The surface this nanobody covers on MbtK, a lysine N-acyltransferase from actinomycetes, is made of the enzyme's N-terminal strand, a neighboring helix and a second helix near the C-terminus. The direction of every change in binding below is a computed prediction, as is every structure, and none has been checked by experiment.

Target sequence: MTVSIRPFDPLKDAELIHPWVTHPKAAFWMMQDATLEDVVREYTGFVAHPHHHVFIGEVDGTPAFLMEKYDPSKLELVGLYDPLPGDVGMHFLVAPTDTPVHGFTRTVITAVMTELFADPATRRVVVEPDVSNKAVHALNEAVGFVPDREIQKPEKKALLSFCTREQFEAAVGDAA

Starting nanobody: EVQLVESGGGLVQAGGSLRLSCVASGINVSTRILAWYRQPPGNERDWVATILGDLLIYADSVKGRFTVSRDNAKNTLYLQMNSLEPEDTATYYCWDMKLDIWGQGTLVTVSS

A model of the two together, with the target as the first chain:
Amino acid sequence: MTVSIRPFDPLKDAELIHPWVTHPKAAFWMMQDATLEDVVREYTGFVAHPHHHVFIGEVDGTPAFLMEKYDPSKLELVGLYDPLPGDVGMHFLVAPTDTPVHGFTRTVITAVMTELFADPATRRVVVEPDVSNKAVHALNEAVGFVPDREIQKPEKKALLSFCTREQFEAAVGDAA
Amino acid sequence: EVQLVESGGGLVQAGGSLRLSCVASGINVSTRILAWYRQPPGNERDWVATILGDLLIYADSVKGRFTVSRDNAKNTLYLQMNSLEPEDTATYYCWDMKLDIWGQGTLVTVSS
């Protein structure tokens, strides 16, 4: 399986991801009622932010996932935990499909984590899924995330979880 | 005790091909997350590609032109570079994610 990751362009990619973020299976992305114009507006804002970065992931040449990374000391988690140097926040969303492949989402998060840790400055990845999103909790644990605590955000109660470089390597490396 | 040693760099014409090698000792390439980086003259190191098991991840700038592979019997990671462009001129490094260890690098120069 060959993965490539490229910067998101709101003018070119909004139409691509609109059916992804509005899909019933993407309820936790909180954009189900978004128009195409809403997606263009929101993602233009996201890519303009100096501490937020959006990417399209391609699997075997086909766009298949959306990846976001951010500085948790600057946005989204400010005041909710004590950030460490090298912390990177992450969100990802897999494109919906009528032909699901077993283990595909596990492979996507593995590729996302590998990309994040390819920057040597990244020491720990931070996620905060909704406490009710049990499928994502299991997926995160499979790639080395360890739950820390529940935190209250304006829009959700979240399970703050961390994955160090060593924890990721141990979970997905052949030595693990 | 862990070492990564790159080789295979050199001068090549635009449109040409080159294969780089990274010989590992003290680790097993079959079980590691390994990557290629490059540092163009006067610039920061840029990520090129990563290998984890059967998962191959490429930077968009090299997709379709570069291929990562390994030979477990020789404990060696390869970077096959095709359709080389002058912008590919750089010192190429291999990197082990777990230990954060780099090789010494091998210089690739692509002439126009």

Residues are numbered sequentially along each chain, without an antibody numbering scheme. In the starting model, the backbone of the binder's CDR2 hydrogen-bonds to the target's N-terminal strand through D54, L56 and Y58. Binder residues T50, L55 and I57, along with framework W47, face the target's central helix, which runs from T107 to A118. CDR1 and CDR3 reach the C-terminal helix around target F168 and E169. Each round mutates the best design so far, called the template, and is compared with it.

With L52A and M97Q in round 1, the binder is predicted to grip the target far worse. In the template, CDR2 residue L52 only brushes target T110, T114 and V172, while CDR3 residue M97 lies against target F117, R165, F168 and E169. The variant cannot be placed reliably, so its contacts are unknown. A polar amide may sit poorly beside two phenylalanines, but the loss cannot be assigned to either mutation. Both are dropped.

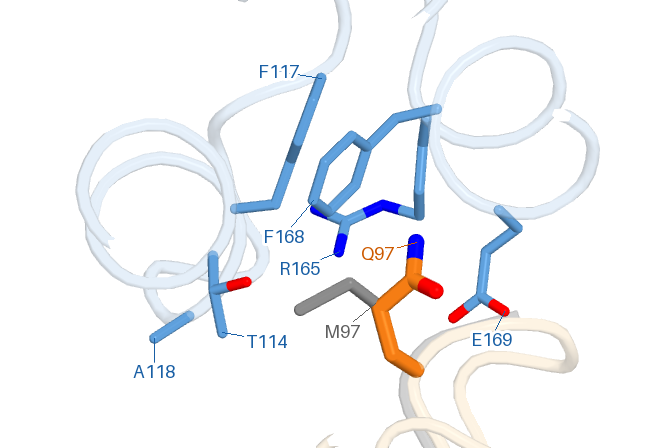
M97Q overlaid on the template's pose near target F117, R165 and F168, with the old side chain gray, the new one orange and target residues blue. Here and below, any dashes link polar atoms that lie close in one sampled model; a bond that most other predictions lack is treated as absent in the text.

In round 2, the binder bearing L55E underperforms the template by a wide predicted margin. L55 in CDR2 rests on target V3, T110 and A111, bridging the strand and the central helix. The glutamate variant finds no dependable binding position, probably because a carboxylate is costly to bury among small, uncharged side chains. Leucine stays.

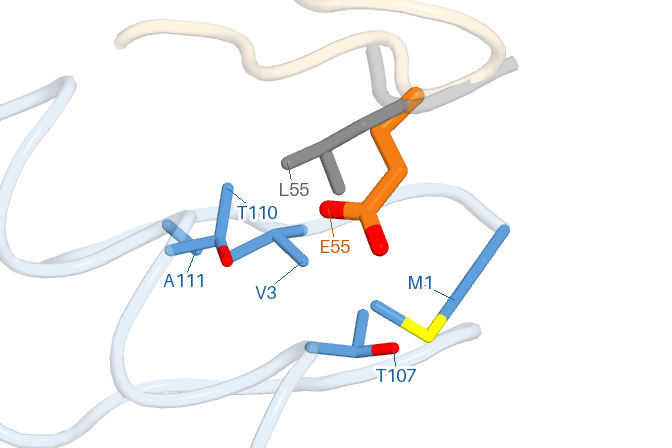
L55E overlaid on the template's pose, with target V3, T110 and A111.

The L52I substitution of round 3 is roughly neutral for predicted affinity. Like leucine, isoleucine grazes target T110 and T114, though it no longer reaches V172. Binder L55 gains contact with target T107, while M97 loses target F117 and K98 loses its hydrogen bond to the target at E169. Reshaping a loosely engaged hydrophobe seems to bring no net benefit, and the template is unchanged.

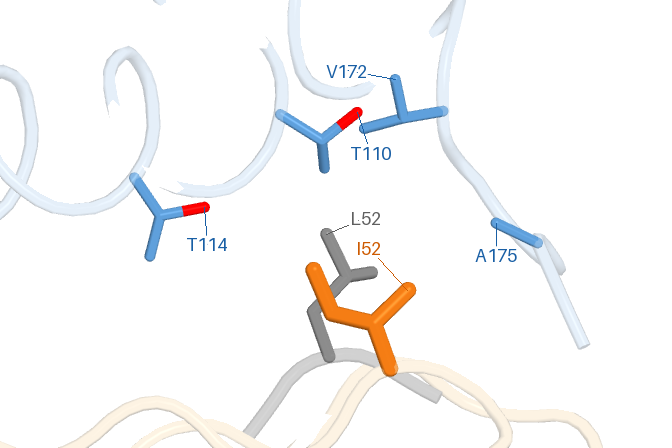
L52I beside target T110, T114 and V172.

Benchmarked against the template, the L55K and I57N variant of round 4 ranks far lower for predicted binding. The original side chains share target V3 and A111, with binder I57 also covering target T114. No trustworthy model of the new complex emerges. Putting a charge and an amide into this greasy cluster plausibly disrupts it, although their separate effects are unknown. Neither is kept.

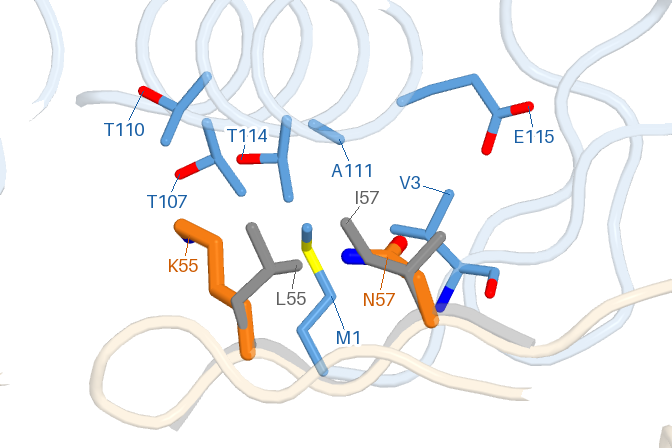
L55K and I57N overlaid on the template's pose, with target V3, T110, A111 and T114.

In comparison to the template, the binder carrying M97D in round 5 shows a large loss of predicted affinity. Its placement is uncertain, but this time the change at 97 stands alone. Aspartate is probably too short and polar to replace methionine against target F117 and F168, and its charge may be repelled by target E169. Nearby target R165 apparently offers no rescue, and methionine remains.

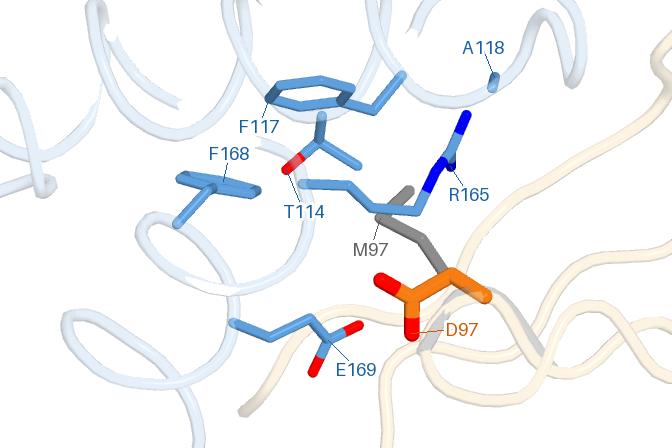
M97D overlaid on the template's pose, with target F117, R165, F168 and E169.

After L55V in round 6, the computed affinity is much lower. Valine is still hydrophobic, yet this variant also lacks a reliable pose. It is shorter than leucine and branches next to the backbone, so it may fail to span target V3, T110 and A111. The site seems to need reach as well as nonpolar character, and valine is discarded.

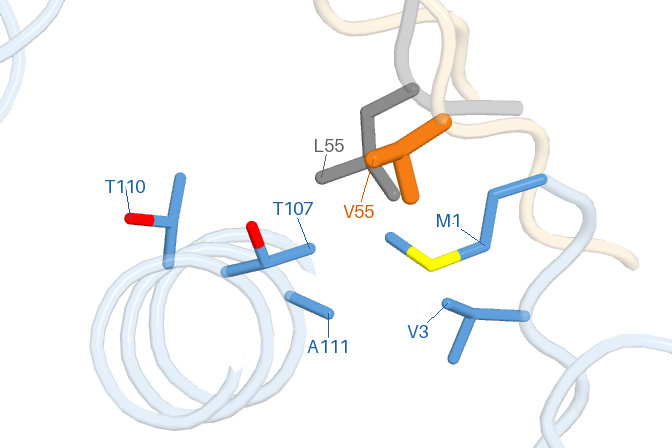
L55V among target V3, T107, T110 and A111.

With L55R in round 7, the binder is expected to hold the target far more weakly. Arginine has ample length, but it ends in a charged group, and leucine's partners V3, T110 and A111 offer no countercharge. Again the complex cannot be modelled with confidence. Taken with glutamate, this suggests that the site rejects charge of either sign. The starting design is still the template.

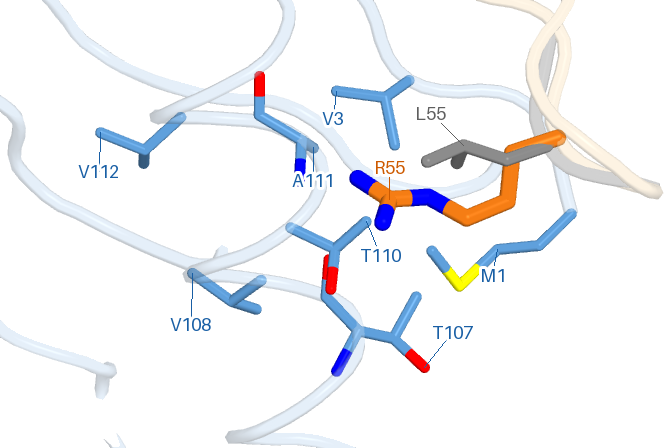
L55R overlaid on the template's pose, with target V3, T107, T110 and A111.

In round 8, the binder bearing T50I outperforms the template by a large predicted margin. This CDR2 position presses against target T114 both before and after, and binder L52 now settles onto target V172. The contacts change little for so large a gain. A likely reason is that isoleucine keeps threonine's branched shape while replacing its hydroxyl with more hydrocarbon, which suits a covered spot on the helix. This variant becomes the template.

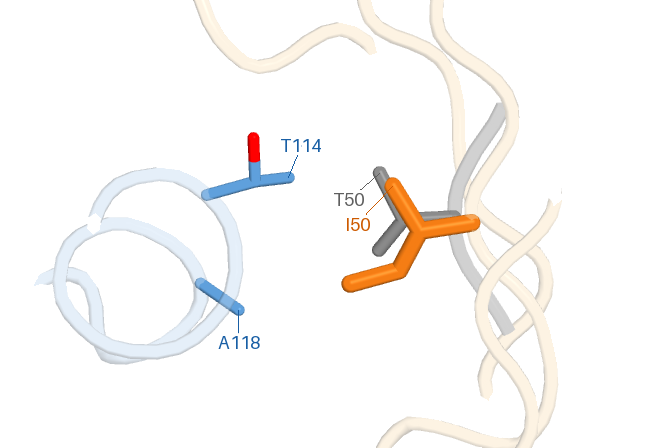
T50I facing target T114 and A118.

The K98R and D100Q substitutions of round 9, both in CDR3, together enhance predicted affinity. Arginine keeps lysine's packing and backbone hydrogen bond with target E169, but lacks the salt bridge to target D174 that lysine makes in the current template. D100 only skims target P120, whereas Q100 lies against target R165. Binder M97 also gains contact with target T114 and R165. Closer packing may outweigh the lost ion pair, though neither mutation can be credited alone. Both are carried forward.

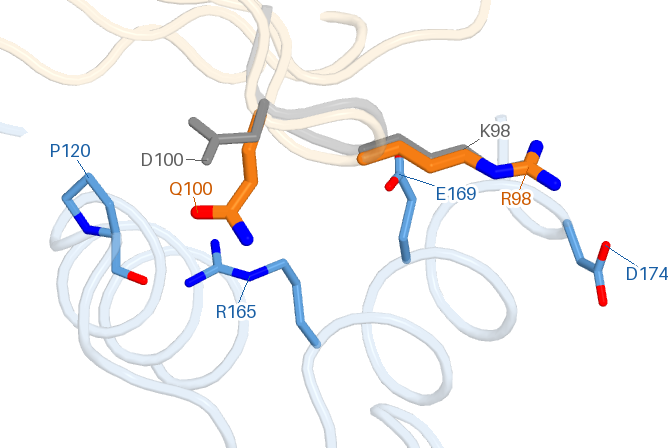
K98R and D100Q with target P120, R165, E169 and D174.

Benchmarked against this template, the L52N variant of round 10 ranks higher for predicted binding. Leucine leans on target V172, while asparagine gives up that contact and hydrogen-bonds to target T114. A small polar side chain with a well-placed partner appears to be worth more here than modest hydrophobic contact, which also fits the neutral result with isoleucine. N52 joins the template.

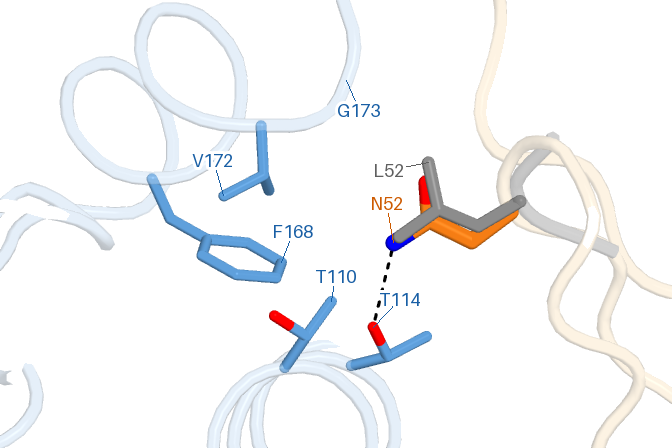
L52N near target T110, T114 and V172.

In comparison to the template, the binder carrying L55K and M97L in round 11 shows a steep drop in computed affinity. The template's L55 still sits on target V3, T110 and A111, and its M97 touches target T114, F117, R165 and E169. The variant has no credible pose. Given the other charged residues tried at 55, lysine could account for the loss, so this round cannot tell us whether leucine is tolerated at 97. Both mutations are set aside.

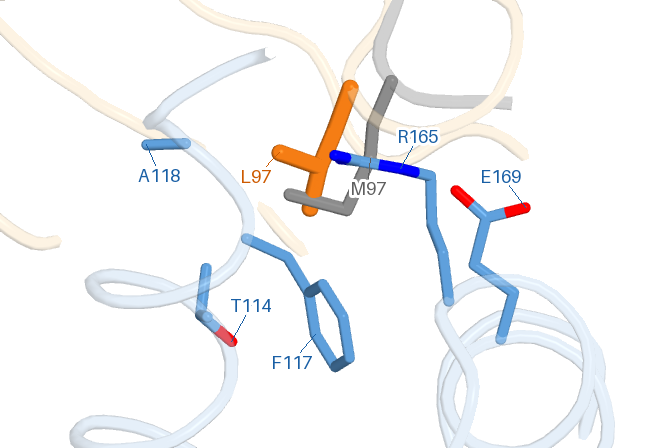
M97L overlaid on the template's pose, with target T114, F117, R165 and E169.

After I33L in round 12, the predicted affinity is far lower. In the template, this CDR1 isoleucine makes only glancing contact with target T114, F168 and E169. Leucine sits more firmly on T114 and loses touch with the others. These contacts do not explain the size of the loss. Isoleucine's shape may help support the surrounding binder loops, and it is retained.

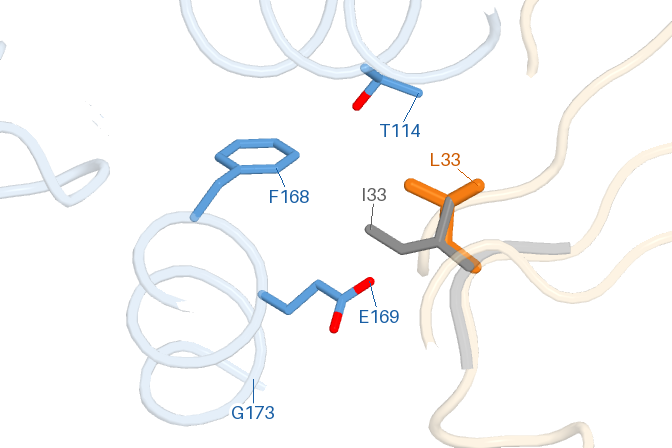
I33L near target T114, F168 and E169.

With L55M and R98F in round 13, the binder is predicted to grip the target better. Methionine keeps leucine's contacts with target V3, T110 and A111 and extends to M1 and T107, as suits a long, flexible, uncharged side chain. Phenylalanine gives up the backbone hydrogen bond with target E169 and the salt bridge to D174 that R98 makes in this template, and spreads across target R165, F168 and E169. Binder M97 trades its packing against R165 and E169 for contact with target A118 and a backbone hydrogen bond with R165, while Q100 comes to rest against R165. Broader nonpolar coverage probably explains the gain, but the credit belongs to the pair, and both enter the template.

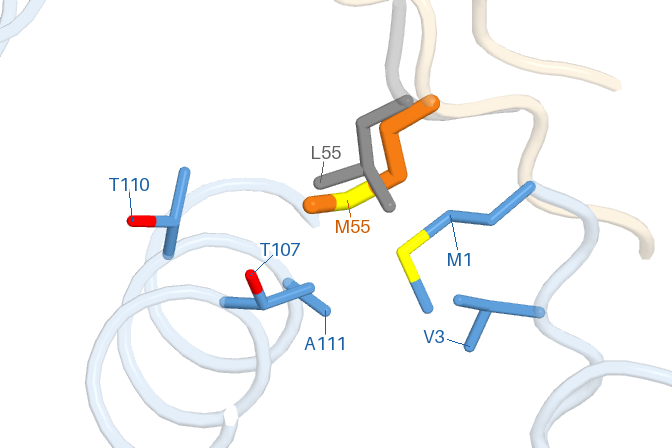
L55M among target M1, V3, T107, T110 and A111.

In round 14, the binder bearing D54E is predicted to perform much like the template. Either residue at this CDR2 position hydrogen-bonds to target M1, backbone to backbone. Lengthening the side chain leaves that bond intact and adds no contact, which likely explains the tie. D54 stays.

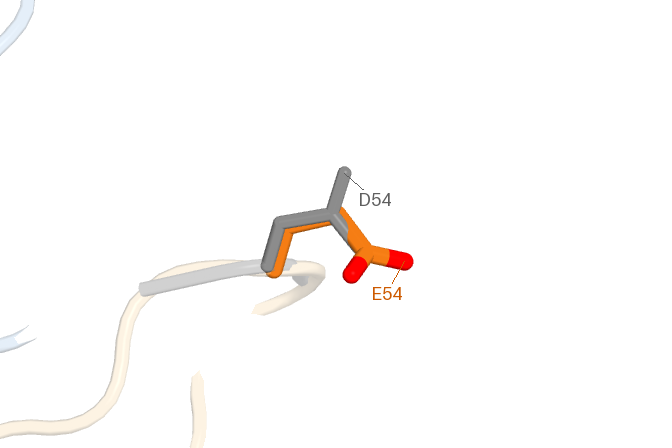
D54E, with no target residue close enough to be drawn.

The N52F substitution of round 15 reduces predicted affinity. Phenylalanine reaches target T110, V172 and A176 but cannot make asparagine's hydrogen bond to T114, and binder M55 loses contact with target T107. The added hydrophobic surface apparently does not repay these losses, so asparagine is kept.

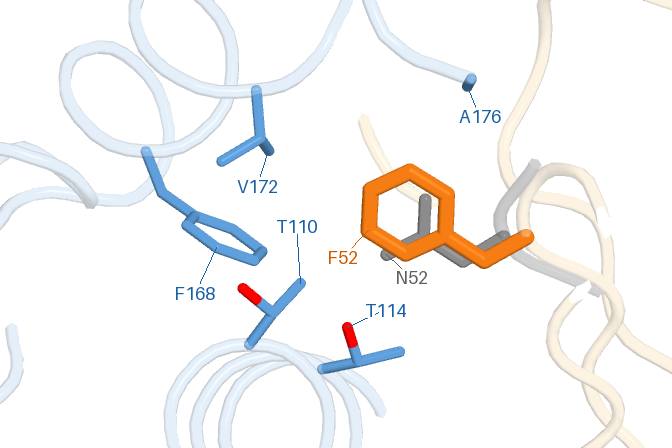
N52F with target T110, T114, V172 and A176.

Benchmarked against the template, the L56R and Y58F variant of round 16 ranks about equally for predicted binding. Position 56 keeps its main-chain hydrogen bonds to target M1 and V3. Position 58 keeps its own to target V3 and I5, and either aromatic ring lies against target T2. The strand pairing depends on the backbone, which probably explains why even a new charge is tolerated. The template is left as it is.

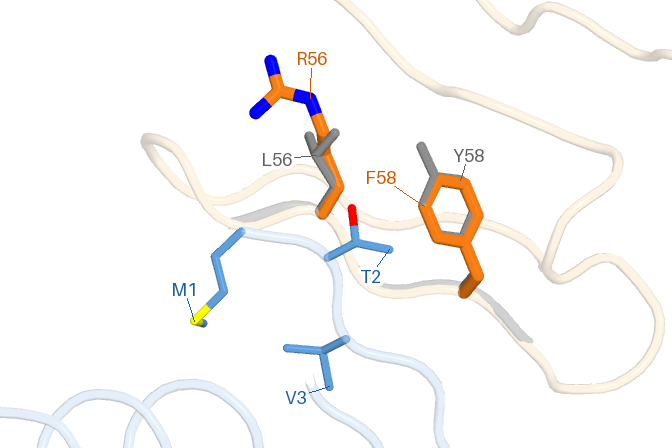
L56R and Y58F along target M1, T2 and V3.

The best design overall is the one from round 13. It differs from the start by T50I, L52N, L55M, K98F and D100Q, is predicted to bind far better, and has a confidently modelled interface.

Final nanobody: EVQLVESGGGLVQAGGSLRLSCVASGINVSTRILAWYRQPPGNERDWVAIINGDMLIYADSVKGRFTVSRDNAKNTLYLQMNSLEPEDTATYYCWDMFLQIWGQGTLVTVSS

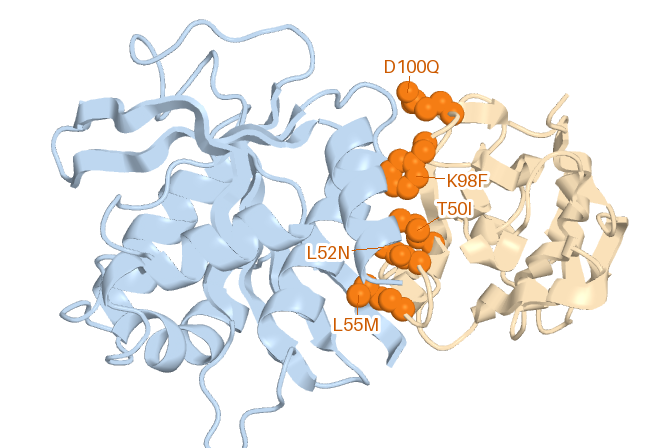
The final complex, with the target pale blue, the binder pale orange and side chains that differ from the start shown as orange spheres.

On this target, the predictions favor a CDR2 whose backbone pairs with the N-terminal strand at binder positions 54, 56 and 58, where the side chains tried make little difference. The side chains facing the central helix matter much more. Position 55 favors a nonpolar residue with reach, leucine or methionine, over target V3, T110 and A111. Position 50 favors isoleucine against target T114, and 52 favors asparagine, which can hydrogen-bond to that same threonine. Isoleucine at 57 completes the cluster, though it is never varied alone.

Toward the C-terminal helix, the favored design keeps isoleucine at 33 and methionine at 97, the latter against target F117. It also places phenylalanine at 98 over target F168 and glutamine at 100 beside target P120 and R165, each introduced alongside another mutation. Around this core sit framework contacts that no round tests, including binder Y37 and W47 at target A118 and a salt bridge from binder K63 to target E58. The predictions argue against a charge or a short valine at 55, aspartate at 97, leucine at 33, and an aromatic ring in place of the hydrogen-bonding asparagine at 52.